The target is a DUF3558 domain-containing protein from Nocardia.

Target sequence (residues cited without a prefix): MRTDVLRATMAAAAVALLAAGCGSTTEGEPTAAGSNTASTTRNLDEIEIFNPCSELSDEALESAGLDPSSKGVITDPPSGPSTWRVCNWTPSDKQFAIGVFSTSHTLEESRKNDDLTDFKDVTVGSREGLSFRDKSTPAGDGCYVAFAAEQGMFEISADWLRRGKRDVDICSIALDHAIELEPHLPK

Starting antibody Fv (heavy chain H: and light chain L:, each numbered sequentially): VH: EVQLVESGPALVKPTQTLTLTCSFSGFTSKLDGRAASWIRQPPGKALEWLALIAYGQNVLYITYSSSLKTRLTISKDTSKSQVVLTMTNMDPVDTATYYCARDKLPISFTTSYFDLWGRGTLVTVSS VL: QPVLTQPPSASGTPGQRVTISCSGSSSIIGKNFISWYQQVPGTAPKLLIYGDDERSSGVPDRFSGSKSATSASLAISGLQSEDEADYYCAALVTNTRLRIVFGGGTKLTVL

Predicted complex (target, then binder):
Amino acid sequence: MRTDVLRATMAAAAVALLAAGCGSTTEGEPTAAGSNTASTTRNLDEIEIFNPCSELSDEALESAGLDPSSKGVITDPPSGPSTWRVCNWTPSDKQFAIGVFSTSHTLEESRKNDDLTDFKDVTVGSREGLSFRDKSTPAGDGCYVAFAAEQGMFEISADWLRRGKRDVDICSIALDHAIELEPHLPK
Amino acid sequence: EVQLVESGPALVKPTQTLTLTCSFSGFTSKLDGRAASWIRQPPGKALEWLALIAYGQNVLYITYSSSLKTRLTISKDTSKSQVVLTMTNMDPVDTATYYCARDKLPISFTTSYFDLWGRGTLVTVSS
Amino acid sequence: QPVLTQPPSASGTPGQRVTISCSGSSSIIGKNFISWYQQVPGTAPKLLIYGDDERSSGVPDRFSGSKSATSASLAISGLQSEDEADYYCAALVTNTRLRIVFGGGTKLTVL
């Protein structure tokens, strides 16, 4: 087994590496030029993604104007790993919902998705992002702002919950919340 | 004309696995049928929601009734206009009319309602 | 106990106004949109009301929906004999996980 091989081979070398006190591969592990085979094929099921439903603190949500007690849990995967984790929240007045979509899918996949429309380039803090709308949602009812992450991508959705309070562009609401939440989401 | 058609066996023996297919026809857009639920109704009893499948952003969103989740599997091929439900270990108490229904559900999951229903298929579980 | 509670029966005479309630917690009723379905015996359910108060296409304006913090109501004015049916409320619920919940149904009898 690998544990036996690891013990036999690493008995002499592992002691020296443990004394270094840095777990970084940048110092003690030279990278062969053609050895990043894992980077040529992404297995989305093997990528651990941030879970907004449990990893966004009440403080982060409150700083973005959201009521932590309003949490709506959207994903309920039947089994195995998930390539999307989604929760939503509302401000206390419940005029709109803000969804946080955490995924191993990429921003480039969104650009090619025929179900999405009205793409615009935006800026989210220091990250370059993309605003878009779901074709199945009437214009003005909802909007998404997405930006890349090492895991893949985050999307922040905004959707009106009340018909009589639509005097602000919903895409501006999505962008404002993306900006407020971005510092609390992994790079 | 947009229609949903359920198909599957009328009679199932206890312990067998039930497979039901819901076929969508007359749709002019793939987004028109991207979300569907299965709902059942035992004779003389209330409607019981079983499962939801929704397709959006290259992902299938799936959720089940908590009391039945270990027995249910729902699937959809995004290239087909079909949704399939399987239910394992059938029992006489599972005798019901099974409906599929189109769910008008945005992928932000803010609301849901069933604006189109199949006519239902009666499944009797008897030895 | 069911998440959405309806009375098991209601009755009225032709021409009267009848209301059917759908009760739940404020975190369910107050947060989520309610839809209403009519089921004539021997047929599939039919959407009447969605979004708390929007009539589906082809539904007469004598059917109306309303909602408070803990209760939704379906009102039928000008009651007719063909309104005799079972009526169900439903909601998308996300408080612990995403699911859809039906009320227990109300059998409306037209006397």

All structures and effects described here come from computational prediction, and binding has not been measured.

The first trial makes H:P106->L in CDR-H3, where the proline only grazes T137. Under this mutation, the interface with the target is predicted to become much weaker, and the starting design remains the parent. The model finds no reliable placement for the mutant. So slight a contact hardly explains the loss, which suggests that the proline's rigid ring helps shape the loop.

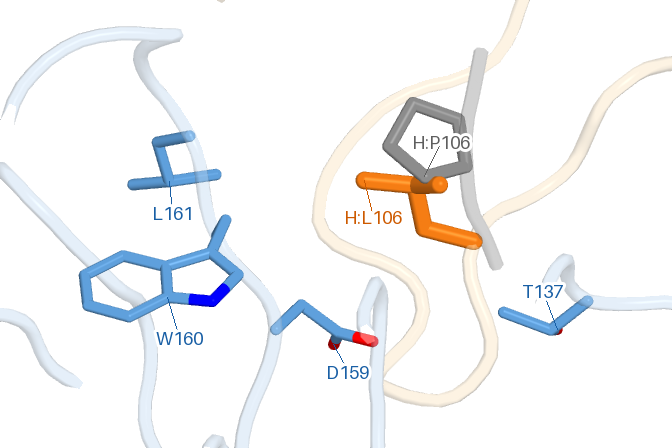
H:P106->L near target T137, D159, W160 and L161, with the old side chain in gray, the new one in orange and target residues in blue. Each close-up shows one of several predicted models, with close polar atoms joined by dashes; some don't hold up in repeat predictions, and the text doesn't count them.

The second trial combines H:I107->D/L:K31->V. The CDR-H3 isoleucine rests against D134 and Y144, and the CDR-L1 lysine hydrogen-bonds to the S70 backbone. Bearing these substitutions, the binder is predicted to bind far less strongly, and the parent stays. Again no dependable binding arrangement emerges. Aspartate would bring a negative charge close to D134, and valine lacks a side-chain hydrogen-bond donor, so either could be responsible.

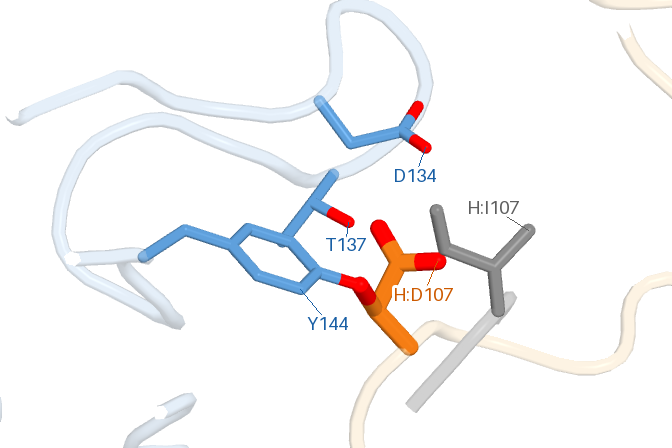
H:I107->D with target D134, T137 and Y144.

Next comes H:Y55->H/L:G30->Q, in CDR-H2 and CDR-L1, where neither original residue has a consistent target contact. In the presence of this pair, modelled binding appears greatly enhanced, and the double mutant becomes the parent. The binder shifts, with H:H55 brushing D115 and L:Q30 lying against K94. The glutamine reaches a surface that glycine cannot, but the trial does not separate its contribution from that of the histidine.

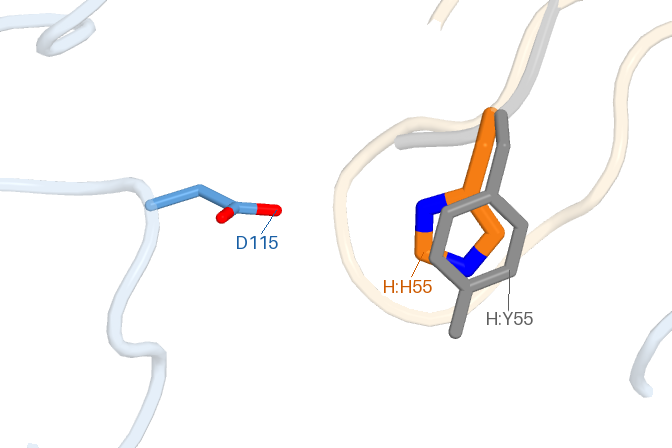
H:Y55->H with target D115, the old binder superimposed on the new pose.

The fourth trial is H:Y61->F/H:S108->R. The CDR-H2 tyrosine contacts T75, while the CDR-H3 serine hydrogen-bonds to D159 and, through a backbone interaction, to Y144. Under these mutations, the interface is expected to become much weaker, so neither is kept. In a shifted pose, H:F61 still meets T75, but H:R108 only skims D141, Y144 and D159 and forms no salt bridge. Arginine may be too long for the serine's site, although the missing tyrosine hydroxyl could also matter.

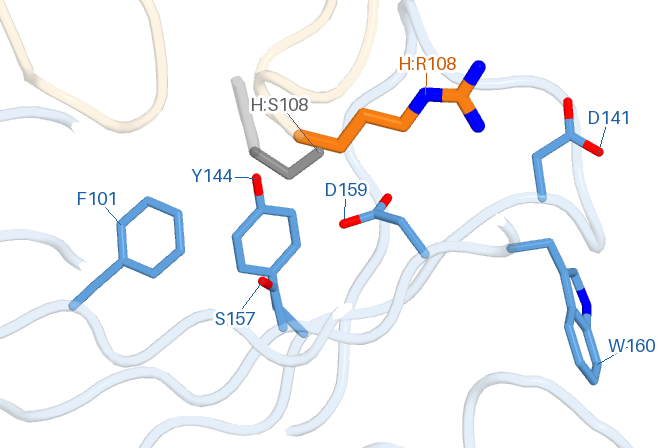
H:S108->R with target F101, D141, Y144, S157, D159 and W160.

H:G56->L replaces a CDR-H2 glycine that has no lasting contact with the target. Bearing this substitution, the binder is predicted to bind more strongly, and it becomes the parent. It adopts a different pose, in which the leucine nestles against W84 and F101. Covering these aromatic rings with a nonpolar side chain plausibly accounts for the gain.

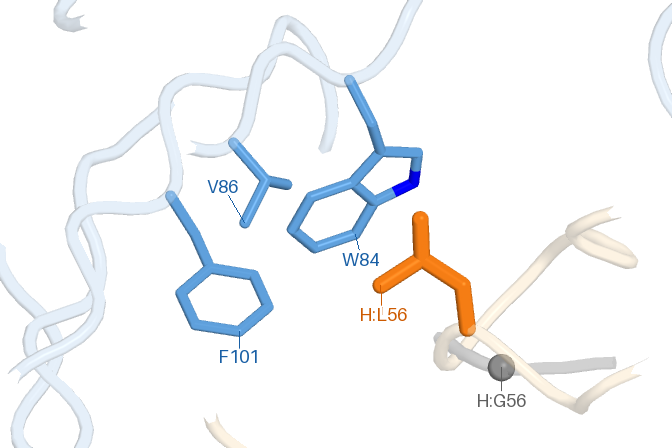
H:G56->L with target W84, V86 and F101.

H:L56->Y then exchanges the leucine that touches W84 and F101. In the presence of tyrosine, computed binding appears greatly diminished, and leucine is retained. The tyrosine finds no stable contact, and the binder moves. H:R34 gains a salt bridge to D134, but H:I107 leaves D159 and H:S108 loses its hydrogen bonds to S157 and D159. The aromatic patch seems to suit a moderately sized aliphatic group better than a long, rigid ring.

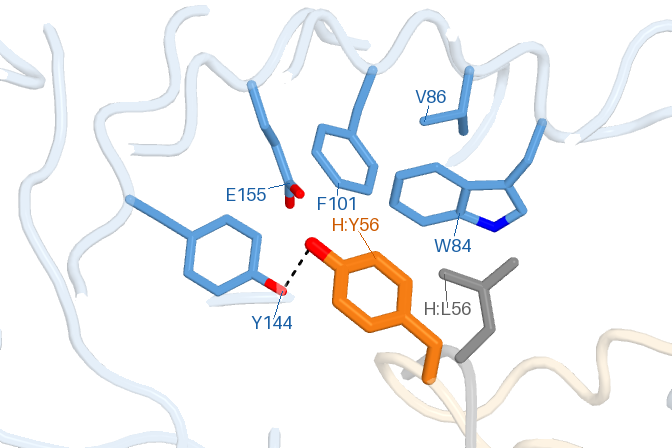
H:L56->Y with target W84, V86, F101, Y144 and E155.

The seventh trial makes L:D52->W/L:D53->Y in CDR-L2, where the first aspartate lightly touches R162 and the second forms a salt bridge with it. Under these mutations, the interface is predicted to become far weaker, and the parent is unchanged. The pose shifts so that L:W52 meets K94 and L:Y53 only grazes R162. The backbone hydrogen bond between L:G51 and R162 disappears, as does the contact of L:E54 with R163. These arginines probably prefer an acidic partner, though the effects of lost charge and added bulk cannot be separated.

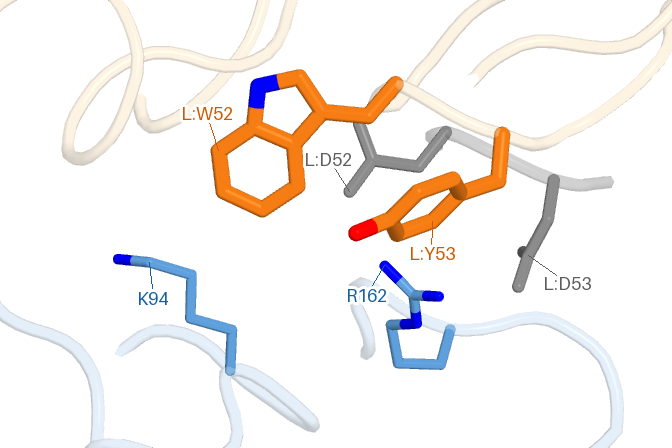
L:D52->W/L:D53->Y with target K94 and R162.

H:S108->T alters a serine that, in the current parent, makes backbone hydrogen bonds with N88 and D159 and further hydrogen bonds to S157 and D159. Bearing this substitution, the binder is expected to bind with about unchanged strength, and serine stays. Threonine keeps the bonds to N88 and D159 and fits against A97, I98, S157 and A158, but loses the S157 hydrogen bond. As the pose adjusts, H:H55 and H:N58 engage A33, and H:H55 bonds to D115. The extra contacts bring no net benefit, and either small hydroxyl residue appears to serve.

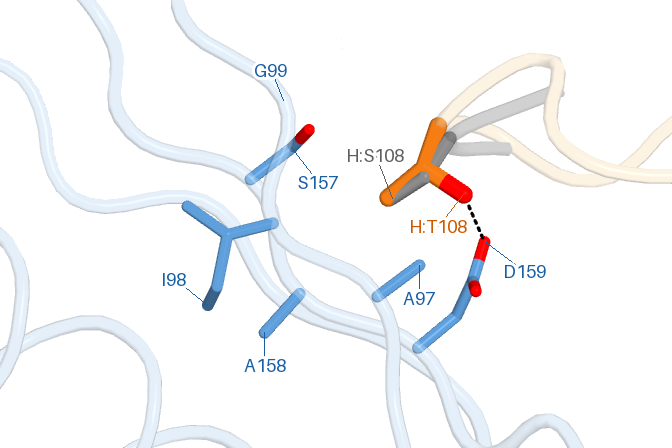
H:S108->T with target A97, I98, G99, S157, A158 and D159.

H:F109->V changes the neighboring CDR-H3 residue, which lies against I74 and F101 and has a backbone hydrogen bond with N88. In the presence of valine, predicted binding appears sharply diminished, and the mutation is dropped. The valine touches only G72 in a displaced pose. H:T111 picks up L161, but H:I107 comes away from G142, C143 and S157. Valine is probably too short to span I74 and F101 and hold the loop in place.

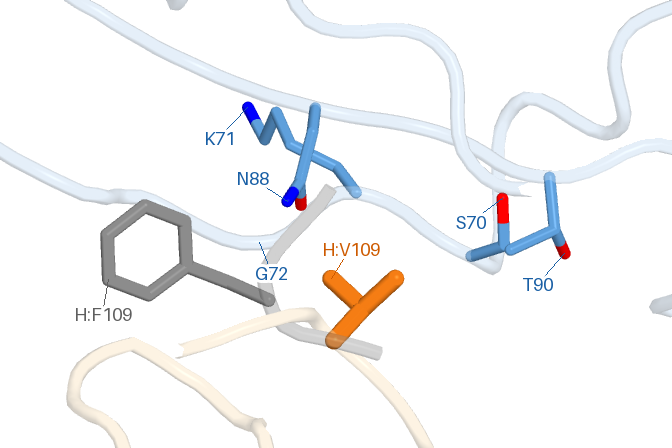
H:F109->V with target S70, K71, G72, N88 and T90, the old binder superimposed on the new pose.

H:F109->M replaces the same phenylalanine between I74 and F101. Under this mutation, the interface is predicted to become much weaker, and the parent stands. Methionine retains I74 but loses F101 and the N88 bond. The binder shifts, bringing H:P106 to D159 while separating L:K31 from S70 and L:T94 from I74. Together, the two substitutions suggest that hydrophobicity is insufficient here and that the broad, flat ring matters.

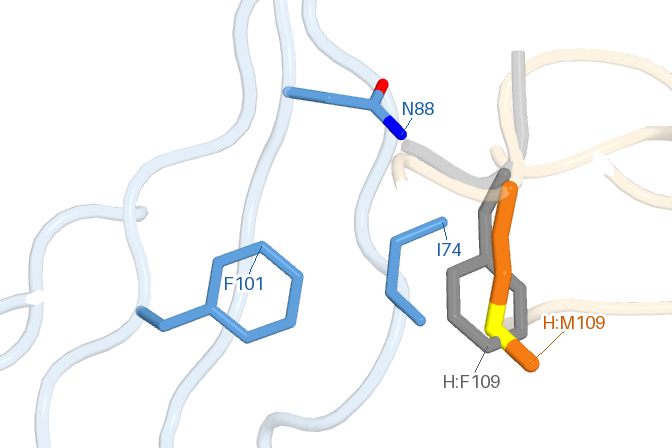
H:F109->M with target I74, N88 and F101.

The eleventh trial is H:T110->N, at a CDR-H3 threonine seated against N88 and A97. Bearing this substitution, the binder is modelled as binding far less strongly, so threonine is kept. The pose changes, with asparagine contacting L161 instead and H:I107 losing G142, C143 and D159. A salt bridge from H:R34 to D134 and closer contact of H:S108 with D159 do not compensate. The compact, branched threonine likely fits beside A97 better than a more polar amide.

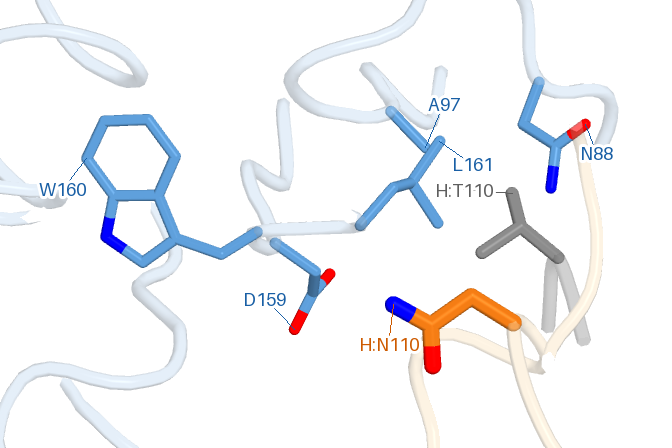
H:T110->N with target N88, A97, D159, W160 and L161.

L:T94->L targets a CDR-L3 threonine that contacts G72 and I74 and pairs backbone to backbone with V73. In the presence of leucine, computed binding appears strongly diminished, and the mutation is not carried forward. Only the G72 contact survives the resulting shift. H:R34 again reaches D134, while H:F109 loses N88 and F101 and H:I107 loses C143. The larger side chain may prevent the close approach needed for backbone pairing, unsettling CDR-H3 as well.

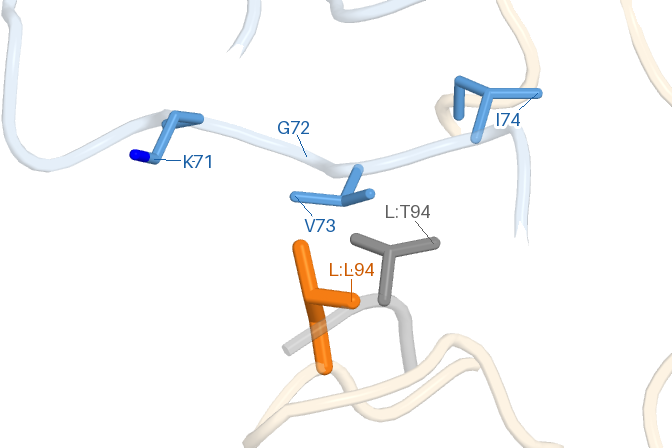
L:T94->L with target K71, G72, V73 and I74.

L:Q30->P revisits the CDR-L1 glutamine, which now only brushes K94. Under this mutation, the interface is expected to become weaker, and glutamine remains. The proline makes a backbone hydrogen bond with K94, but the binder moves, and the contacts of L:K31 with S70 and L:T94 with I74 are lost. Proline's restricted backbone may bend the loop unfavorably.

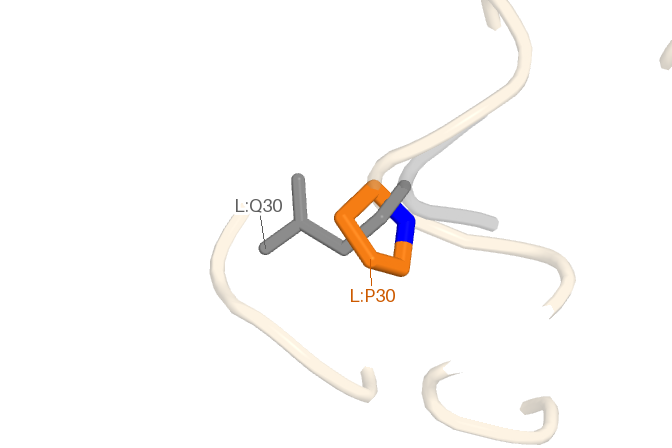
L:Q30->P, with no target residue near enough to be drawn.

H:V59->D changes a CDR-H2 valine that leans against W84. Bearing this substitution, the binder is predicted to bind more strongly, and it becomes the parent. In the shifted pose, aspartate keeps the W84 contact, adds T31 and A32, and hydrogen-bonds to both W84 and H105. The carboxylate probably helps by accepting bonds from tryptophan and histidine, which valine's side chain cannot do.

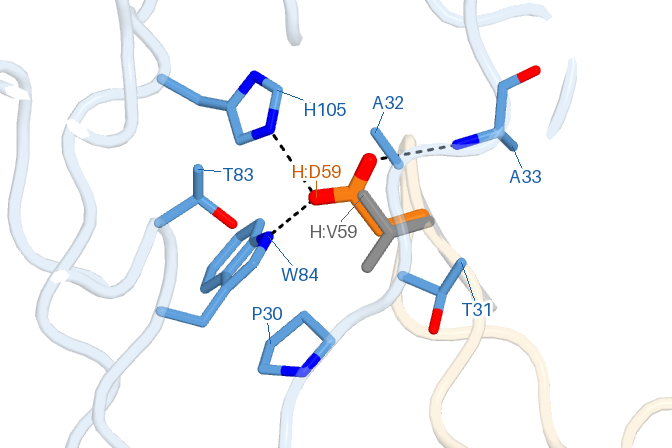
H:V59->D with target P30, T31, A32, A33, T83, W84 and H105, the old binder superimposed on the new pose.

H:L31->F replaces a CDR-H1 leucine that touches D115, K135 and S136. In the presence of phenylalanine, modelled binding appears essentially unaffected, and the parent is retained. The ring makes no persistent target contact, which suggests that the leucine's contacts with this polar patch contribute little.

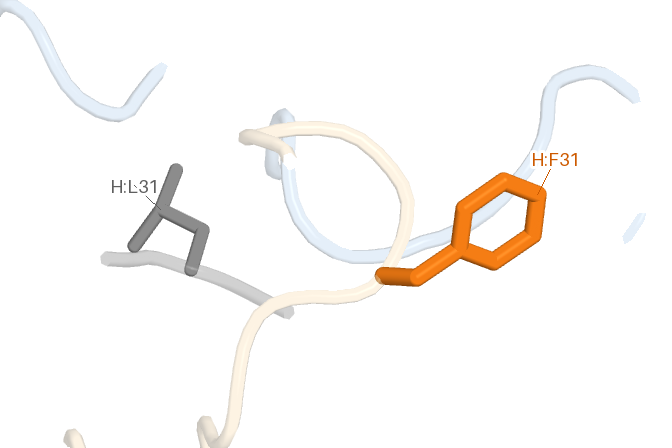
H:L31->F, the old binder superimposed on the new pose, with no target residue near enough to be drawn.

H:L31->Y/L:F33->L changes that same leucine beside D115, K135 and S136, along with a CDR-L1 phenylalanine resting on K94 and L161. Under these mutations, the interface is predicted to become neither appreciably stronger nor weaker, and the parent stays. H:Y31 contacts D115 and S136 and hydrogen-bonds to D115. L:L33 keeps L161 but loses K94, and the backbone hydrogen bond between L:Q30 and K94 also disappears. Both positions may be tolerant, or a gain at one may offset a loss at the other.

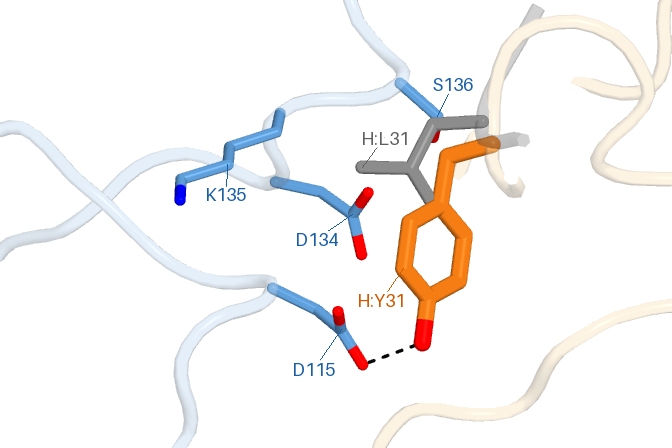
H:L31->Y with target D115, D134, K135 and S136.

The best design overall carries H:Y55->H/H:G56->L/H:V59->D/L:G30->Q. It is predicted to bind far more strongly than the starting Fv, and its interface is modelled with confidence.

Final sequence: VH: EVQLVESGPALVKPTQTLTLTCSFSGFTSKLDGRAASWIRQPPGKALEWLALIAHLQNDLYITYSSSLKTRLTISKDTSKSQVVLTMTNMDPVDTATYYCARDKLPISFTTSYFDLWGRGTLVTVSS VL: QPVLTQPPSASGTPGQRVTISCSGSSSIIQKNFISWYQQVPGTAPKLLIYGDDERSSGVPDRFSGSKSATSASLAISGLQSEDEADYYCAALVTNTRLRIVFGGGTKLTVL

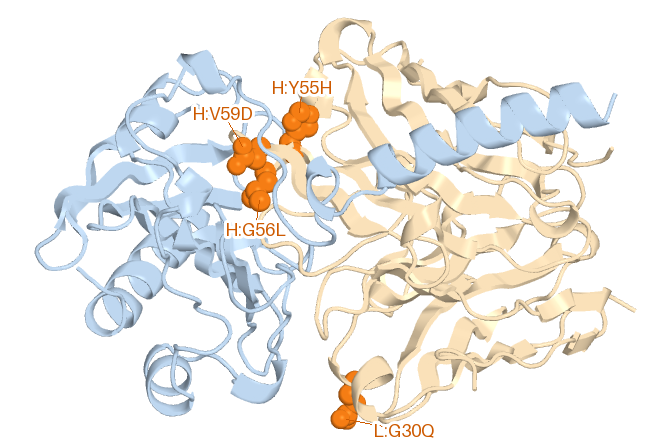
The whole final complex, with the target in pale blue, the binder in pale orange and the side chains that differ from the start as orange spheres.

For this target, the predictions favor an interface centered on CDR-H3: proline at H:106, a small hydroxyl residue at H:108 for D159, phenylalanine at H:109 spanning I74 and F101, and threonine at H:110 against N88 and A97. Isoleucine at H:107 covers G142, C143 and Y144, although it is tested only in a pair. In CDR-H2, they favor leucine at H:56 against W84 and F101, and aspartate at H:59 to accept hydrogen bonds from W84 and H105. Histidine at H:55 and glutamine at L:30 are supported as a combination.

On the light chain, the predictions favor a compact threonine at L:94 beside the V73 backbone and, on evidence from paired mutations, an acidic CDR-L2 facing R162 and R163. H:31 appears tolerant of different large side chains. The predictions argue against tyrosine at H:56, proline at L:30, a bulkier residue at L:94, and changes that remove the ring at H:109 or otherwise unseat CDR-H3, even when they create new contacts elsewhere.